Designing a minibinder against a Rotatin N-terminal domain-containing protein

The starting design is a 66-residue binder with three helices, set against a mostly helical Rotatin N-terminal domain-containing protein from Rhodnius.

Target sequence: MSFMSGHKLLSRTLAISVMRNLVLNTSNKQKFIVADKLLQTISDLLLDGSIKEREIHDIALITWYLIANSHRGKNAIKAVGLASRLKFTITKDSNPNLMPLLNEILVILK

Starting design: MIEEIFELVIKLIEGKDKSEEEYKKDLKEFVKKARKVYSSNGGSSEEARIQLGENNIDLLEKILKS

Computed backbone of the complex, before any changes:
């Protein structure tokens, strides 16, 4: 991995964490729910071999917040396959720290 | 605006094939816009600053200057 590639991966990870914190601001939630291209982009990133555990965790937190008390959020998350991709990625890697959050997401989406 | 941040996050995720110069340009704009959104939330206390993750923005700025 080149020095330039390492900086891009670190910058991507940090930018996703910045974005996660913005979704926790209630005034931004509605704008995230309708951001189809962004939701598709992070969904596709779950299938990228370079994805880091911190990025999976942040995407799961974003998902959890967007679906909480929101039928529109649930529909948007389902439309881009985010829930099923989170389930696949988290269970494949057998990360016990992420299982409670995954279970909460799956319960909400029932 | 938050929508501009969304577009910049997309660019940073999709930017693995961009030149270093082009990627840094997008990253500089992301840092600028993210700080504006965080500061427009009515000024931060020390606790709110920690919770809102301004440390991540500071780290991104450090990468830009490296």
């Amino acid at each position: 991995m080149s020095f330039m590639s390492g900086h891009k991966l670190l910058s991507r990870t940090l930018a996703i964490s910045v974005m996660r914190n913005l979704v926790l601001n209630t005034s931004n939630k509605q704008k995230f729910i309708v951001a189809d291209k962004l939701l598709q982009t992070i969904s596709d990133l779950l299938l990228d071999g370079s994805i880091k555990e911190r990025e999976i965790h942040d995407i799961a937190l974003i998902t959890w917040y967007l679906i909480a008390n929101s039928h529109r959020g649930k529909n948007a998350i389902k439309a881009v396959g985010l829930a099923s991709r989170l389930k696949f990625t988290i269970t494949k890697d057998s990360n016990p720290n992420l299982m409670p959050l995954l279970n909460e997401i799956l319960v909400i989406l029932k | 605006m938050i929508e501009e941040i969304f577009e910049l996050v997309i660019k940073l995720i999709e930017g693995k094939d961009k030149s270093e110069e082009e990627y840094k340009k997008d990253l500089k704009e992301f840092v600028k816009k993210a700080r504006k959104v965080y500061s427009s939330n009515g000024g931060s206390s020390e606790e709110a600053r920690i919770q809102l993750g301004e440390n991540n923005i500071d780290l991104l700025e450090k990468i830009l200057k490296s």

The binder's first helix lays I2, I5, F6, V9, I10 and I13 on a largely nonpolar target surface that includes M19, L22, F32, L38 and L45. The following loop hydrogen-bonds through its backbone to target K8. The second helix runs past target S11, A15 and V18, and the third covers target H7, L10 and L14.

Every structure and outcome here is a computed prediction, with no laboratory measurement behind it. Each round changes the working design, meaning the best so far, and is compared with it.

1. Are F6E and V9Q worth making in the binder? Probably not; binding is predicted to fall sharply. In the first helix, F6 rests against target K31, F32, A35 and L38, and V9 against target M19 and L38. The variant cannot be placed reliably, so its contacts are unknown. Burying a charge and a polar amide in this oily patch is probably costly, though the two effects cannot be separated. The starting design stays.

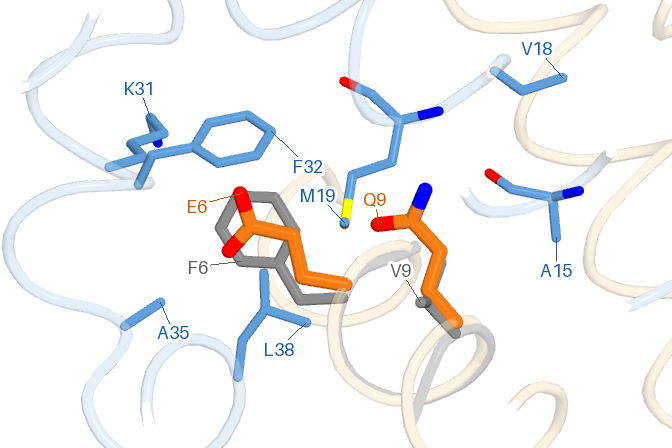
F6E and V9Q, overlaid on the earlier pose near target M19, F32 and L38, with old side chains gray, new ones orange and target residues blue. Throughout, dashed lines are the polar contacts of just the one model drawn; the text counts only contacts that most of the models share.

2. Is the effect of L59H with I63V on affinity positive, negative or null? About null, by prediction. In the third helix, H59 lies on target L14 as the leucine does, and V63 keeps the isoleucine's contacts with target H7 and L10. This stretch seems to tolerate some variation in size and polarity. Neither change is kept.

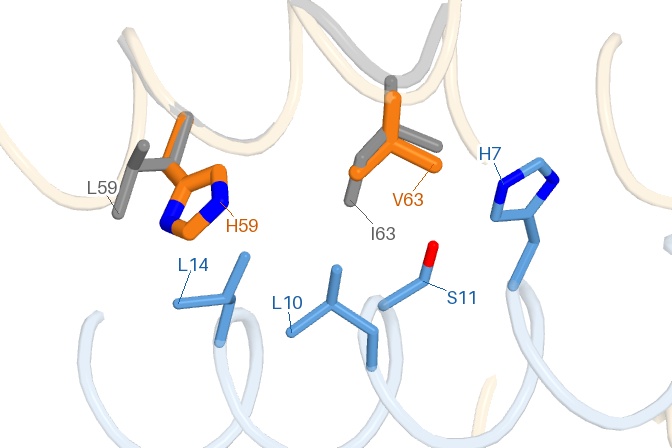
L59H and I63V beside target H7, L10 and L14.

3. Does the variant with K18Q and L60M retain less affinity than the working design? No, it is predicted to retain about the same. Loop position 18 bonds to target K8 through its backbone, which glutamine also supplies. In the third helix, methionine at 60 stays on target L14 but trades S11 for A15. Binder Y38 loses its hydrogen bond to the backbone of target V18, with no evident net cost. The pair is set aside.

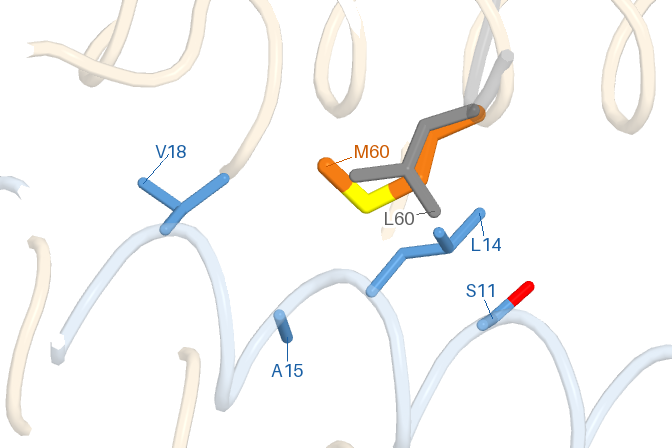
L60M among target S11, L14, A15 and V18.

4. Do Y23F and L52E leave the target more firmly bound? Yes, more firmly in the prediction. In the second helix, F23 gives up the tyrosine's hydrogen bond to the backbone of target K8, keeps its packing on K8 and S11, and adds target F3. In the third helix, L52 only grazes target N21, whereas E52 hydrogen-bonds to it and forms a salt bridge with target R20. Either the aromatic contact or the charge pairing could explain the gain. Both changes enter the working design.

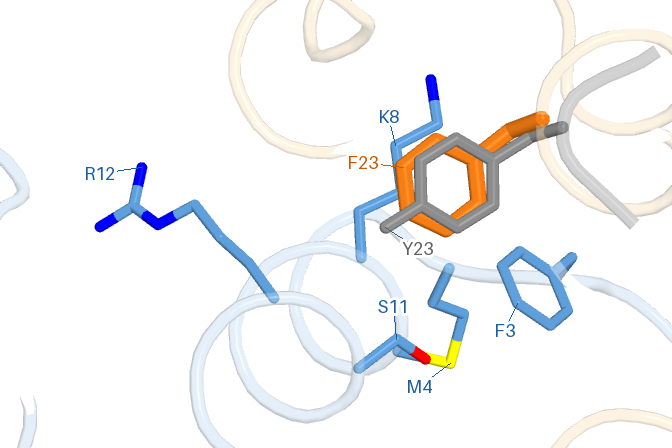
Y23F near target F3, K8 and S11.

5. Does N41L hurt or help binding? It is predicted to help. In the working design, this loop asparagine only brushes target L22, N25 and N28, and the leucine merely brushes N25. Elsewhere, binder E20 gains contact with target S2. These contacts do not explain the improvement; an effect on the loop's shape is one possibility. N41L is carried forward.

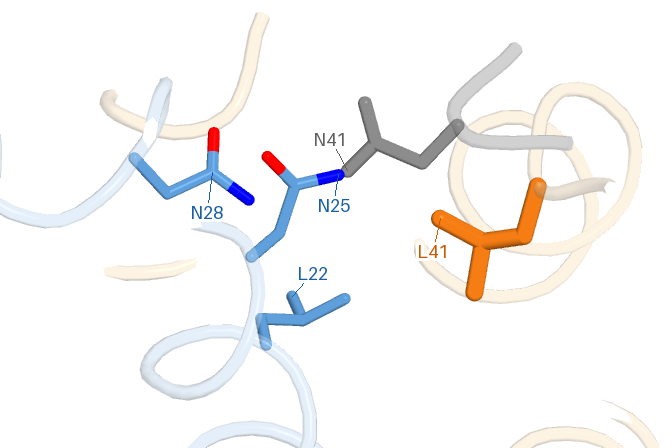
N41L near target L22, N25 and N28.

6. K18R with L60M: keep or toss? Toss; predicted binding is far weaker. R18 preserves the backbone bond to target K8, and M60 again shifts from target S11 to A15 while holding L14. Nearby, the other loop bond to target K8 passes from binder K16 to G15. So large a loss is hard to read from these contacts. L60M appeared harmless in round 3, so arginine, the combination or the updated working design may be responsible.

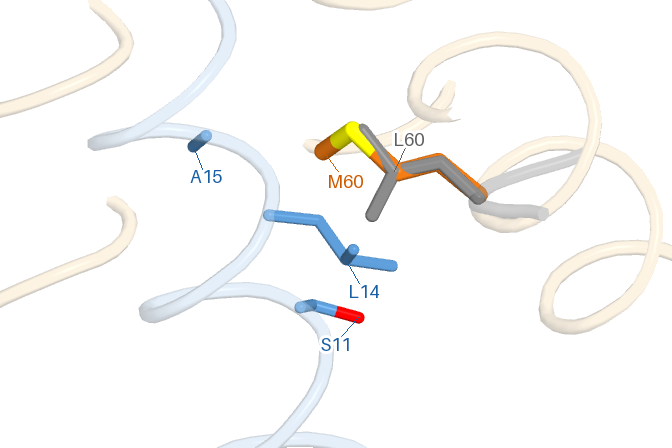
L60M beside target S11, L14 and A15.

7. Is R49N worth making? Not for binding; little difference is expected. In the third helix, R49 lies against target N21 and L24 and makes a backbone hydrogen bond with N21. The shorter asparagine loses the packing but retains the bond, which suggests that the long side chain adds little. The working design keeps R49.

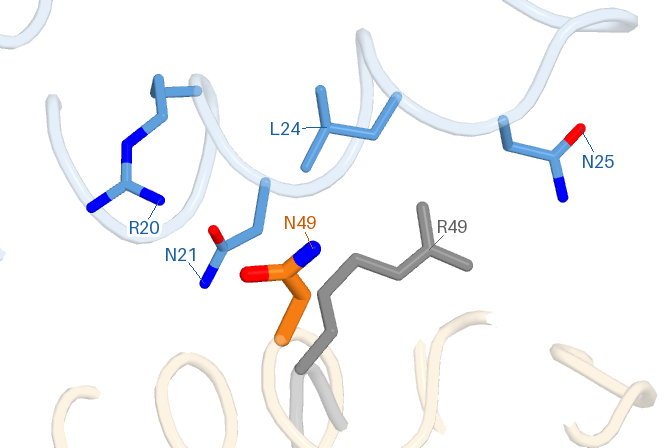
R49N near target N21 and L24.

8. Which way do K16R and R49N together move affinity? Neither way appreciably, according to the prediction. Loop residue K16 has a backbone bond to target K8 and a salt bridge with target D48. Arginine keeps both and adds a hydrogen bond to target S50, but approaches the positively charged target R12. N49 keeps its backbone bond with target N21 and packs against N25 in place of N21 and L24. Neither change is adopted.

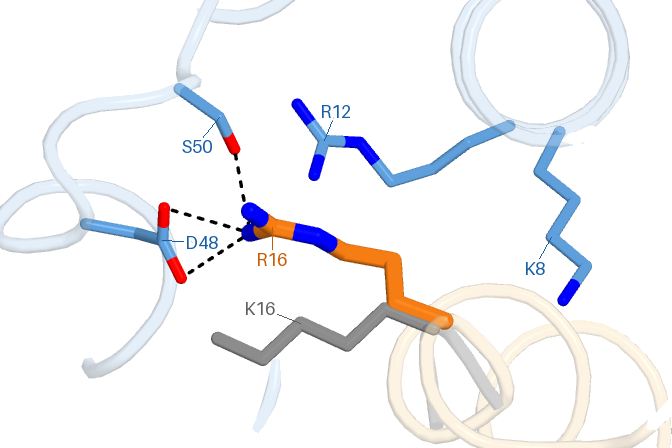
K16R among target K8, R12, D48 and S50.

9. Does the variant with G15A and G53A hold less affinity? No, its computed affinity is much the same. Loop residue G15 hardly reaches target K8, while alanine packs against it and gains a backbone bond, just as binder K16 loses its own. That may amount to an even trade. In the third helix, position 53 only skims target V18 and N21 with either residue. Both glycines stay.

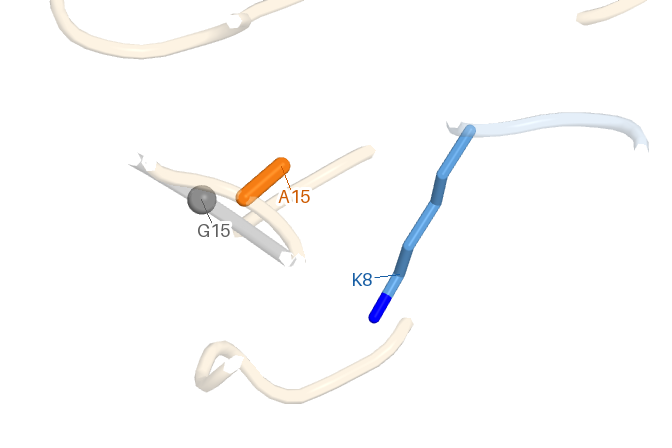
G15A beside target K8.

10. Does F6I leave the target held more firmly? No, about as firmly in the model. Isoleucine keeps the phenylalanine's contacts with target F32, A35 and L38, while losing M19 and K31. Read alongside round 1, this suggests that nonpolar character matters more here than an aromatic ring. F6 remains.

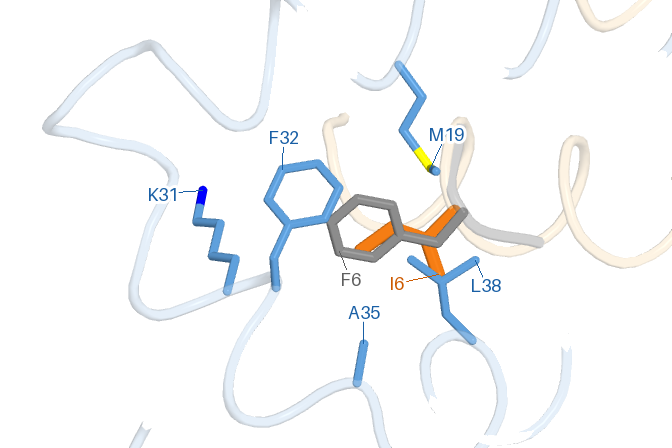
F6I against target M19, K31, F32, A35 and L38.

11. Does K16R alone hurt or help? Neither, as far as the prediction shows. As in round 8, arginine preserves the lysine's backbone bond to target K8 and salt bridge with D48, reaches S50, and comes close to R12. Repulsion from target R12 may cancel the benefit of the added hydrogen bond. The lysine stays.

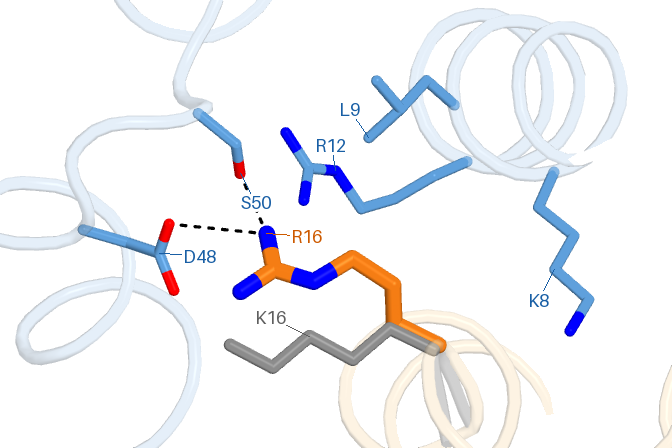
K16R near target K8, R12, D48 and S50.

12. I5V: keep or toss, for binding? Either; predicted binding is essentially unaffected. In the first helix, I5 sits on target M19 and L22, whereas the smaller valine only just reaches L22. That packing appears to contribute little. With no gain, the working design retains I5.

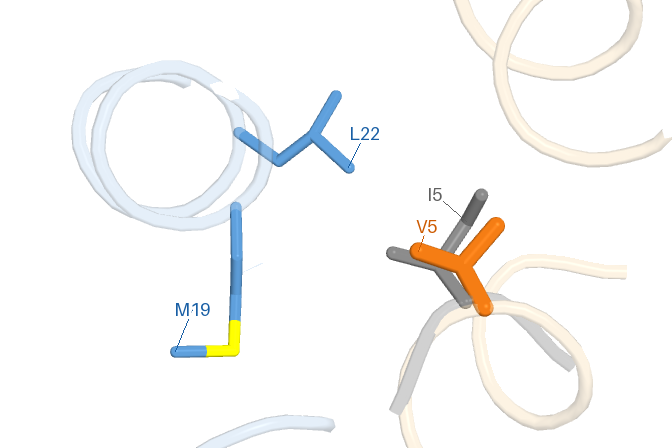
I5V beside target M19 and L22.

13. Would F6L with K24R be worthwhile? Not for binding, which is expected to stay about level. Leucine at 6 holds target M19, F32 and L38 but lets go of K31 and A35. In the second helix, K24 leans on target F3, while arginine finds no lasting contact. Position 6 again seems content with a sizeable nonpolar side chain that reaches target F32 and L38. Neither change goes forward.

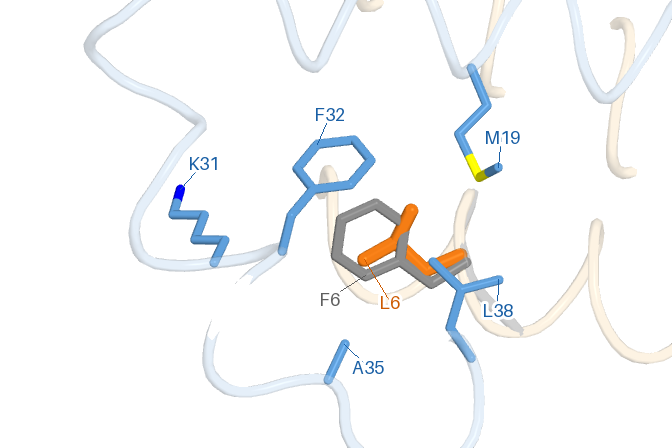
F6L near target M19, F32 and L38.

14. Is the effect of L27I on affinity positive, negative or null? The predicted effect is roughly null. Both side chains rest on target S11 from the second helix, and their equal size and similar chemistry probably make them interchangeable here. Binder V9 gains contact with target A15, while binder E20 loses its hydrogen bond to the backbone of target F3. L27 stays.

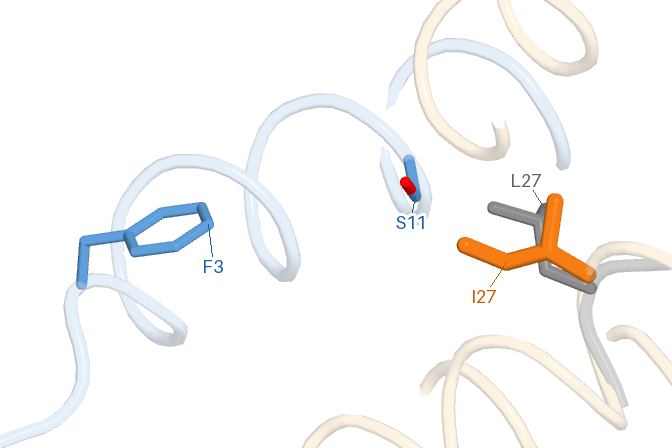
L27I near target F3 and S11.

15. Does the variant with L41A and R49N retain less affinity? Yes, it is predicted to retain less. Alanine at 41, like leucine, makes only glancing contact with target N25. N49 hydrogen-bonds to target N21 and packs on it, but loses L24. Since R49N alone is neutral, L41A is the likelier cause. That agrees with round 5, although the contacts still do not show why leucine is favored. The pair is dropped.

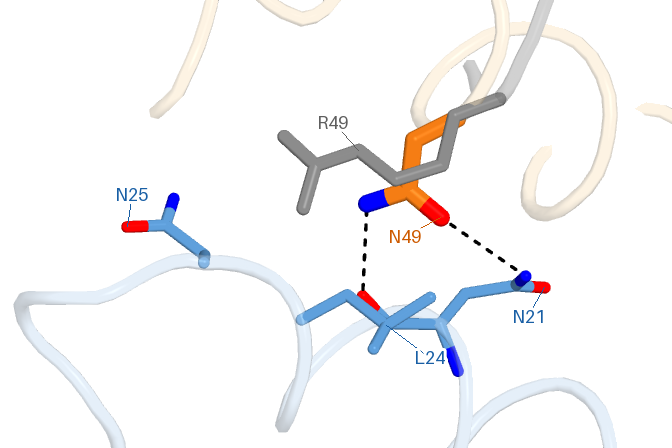
R49N beside target N21, L24 and N25.

16. Do I13F and Y38L leave the target more firmly bound? No, less firmly in the model. At the end of the first helix, F13 meets the same target residues as isoleucine: R12, I16, T41 and L45. In the second helix, leucine at 38 keeps target L22 but loses the tyrosine's packing on target V18 and its hydrogen bond to that residue's backbone. Those losses are a plausible cause, though crowding by the ring at 13 is also possible. Both changes are discarded.

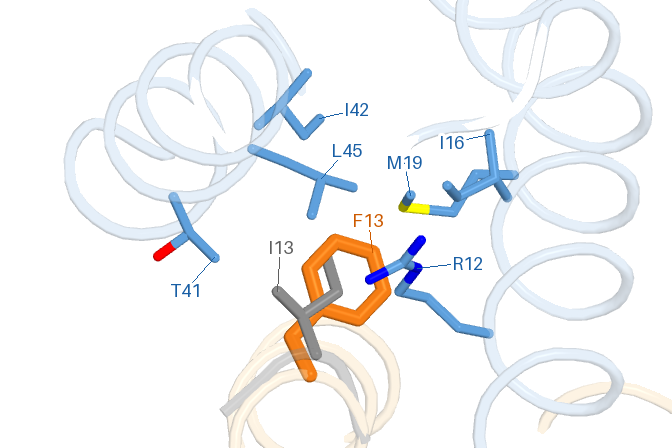
I13F among target R12, I16, T41 and L45.

17. Do F23V and L60Q hurt or help? They are predicted to hurt badly. Valine at 23 retains target K8 but no longer reaches F3 or S11. Glutamine at 60 stays on target L14 and replaces packing on S11 with a hydrogen bond to its backbone. Losing the ring, putting a polar group against a leucine, or both could account for the drop. The working design stands.

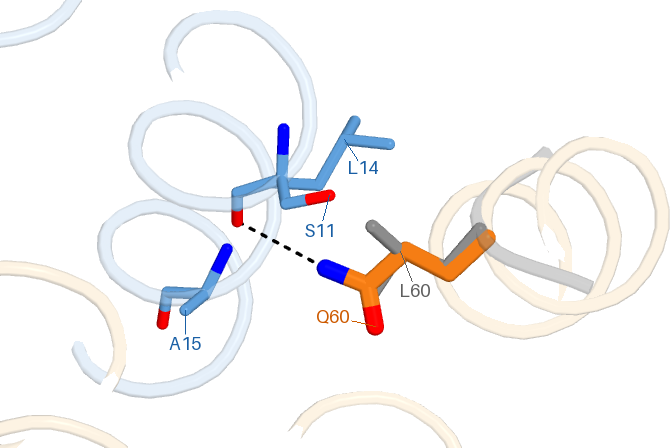
L60Q beside target S11, L14 and A15.

18. Y38G: keep or toss? Toss; predicted binding worsens. Glycine has no side chain to replace the tyrosine's packing on target V18 and L22 or its bond to the V18 backbone. Binder I2 and V37 also lose touch with target L22, and glycine may loosen the helix. This lone change shows that the tyrosine matters in the model, and it makes Y38L a likelier culprit in round 16.

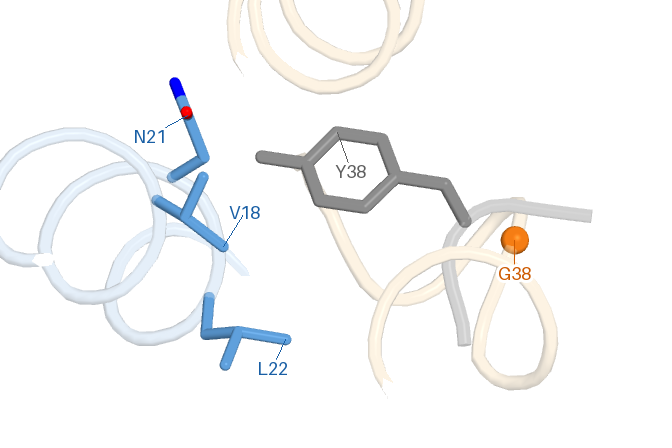
Y38G near target V18, N21 and L22.

The best design overall is the one from round 5, carrying Y23F, L52E and N41L. It is predicted to bind far better than the start, with a confidently modelled interface.

Final design: MIEEIFELVIKLIEGKDKSEEEFKKDLKEFVKKARKVYSSLGGSSEEARIQEGENNIDLLEKILKS

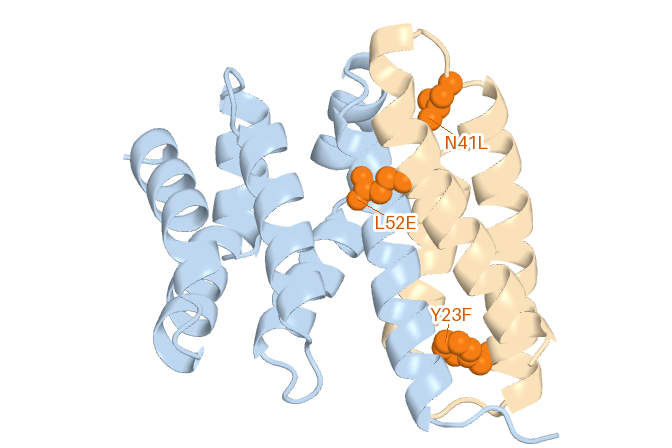
The final complex, with the target pale blue, the binder pale orange and the side chains that differ from the start as orange spheres.

For this target, the predictions favor a nonpolar face on the binder's first helix, with positions 6, 9, 10 and 13 covering the surface around target M19, F32, L38 and L45. Phenylalanine, isoleucine or leucine serves at 6, and position 5 can shrink to valine. On the second helix, they favor an aromatic ring at 23 near target F3 and K8, and tyrosine at 38 against target V18 and L22. Leucine is preferred at loop position 41, for reasons the contacts leave open, and is the safest choice at 60, over target L14.

Among polar contacts, the favored design keeps loop backbone bonds to target K8, a positive side chain at 16 facing target D48, and glutamate at 52 facing target R20, though that glutamate's contribution is never separated from Y23F.

The predictions argue against polar side chains at 6 and 9 together, against stripping down position 38 and probably 41, and against pairing K18R with L60M or F23V with L60Q. They give no reward for an extra hydrogen bond that brings a positive charge close to target R12.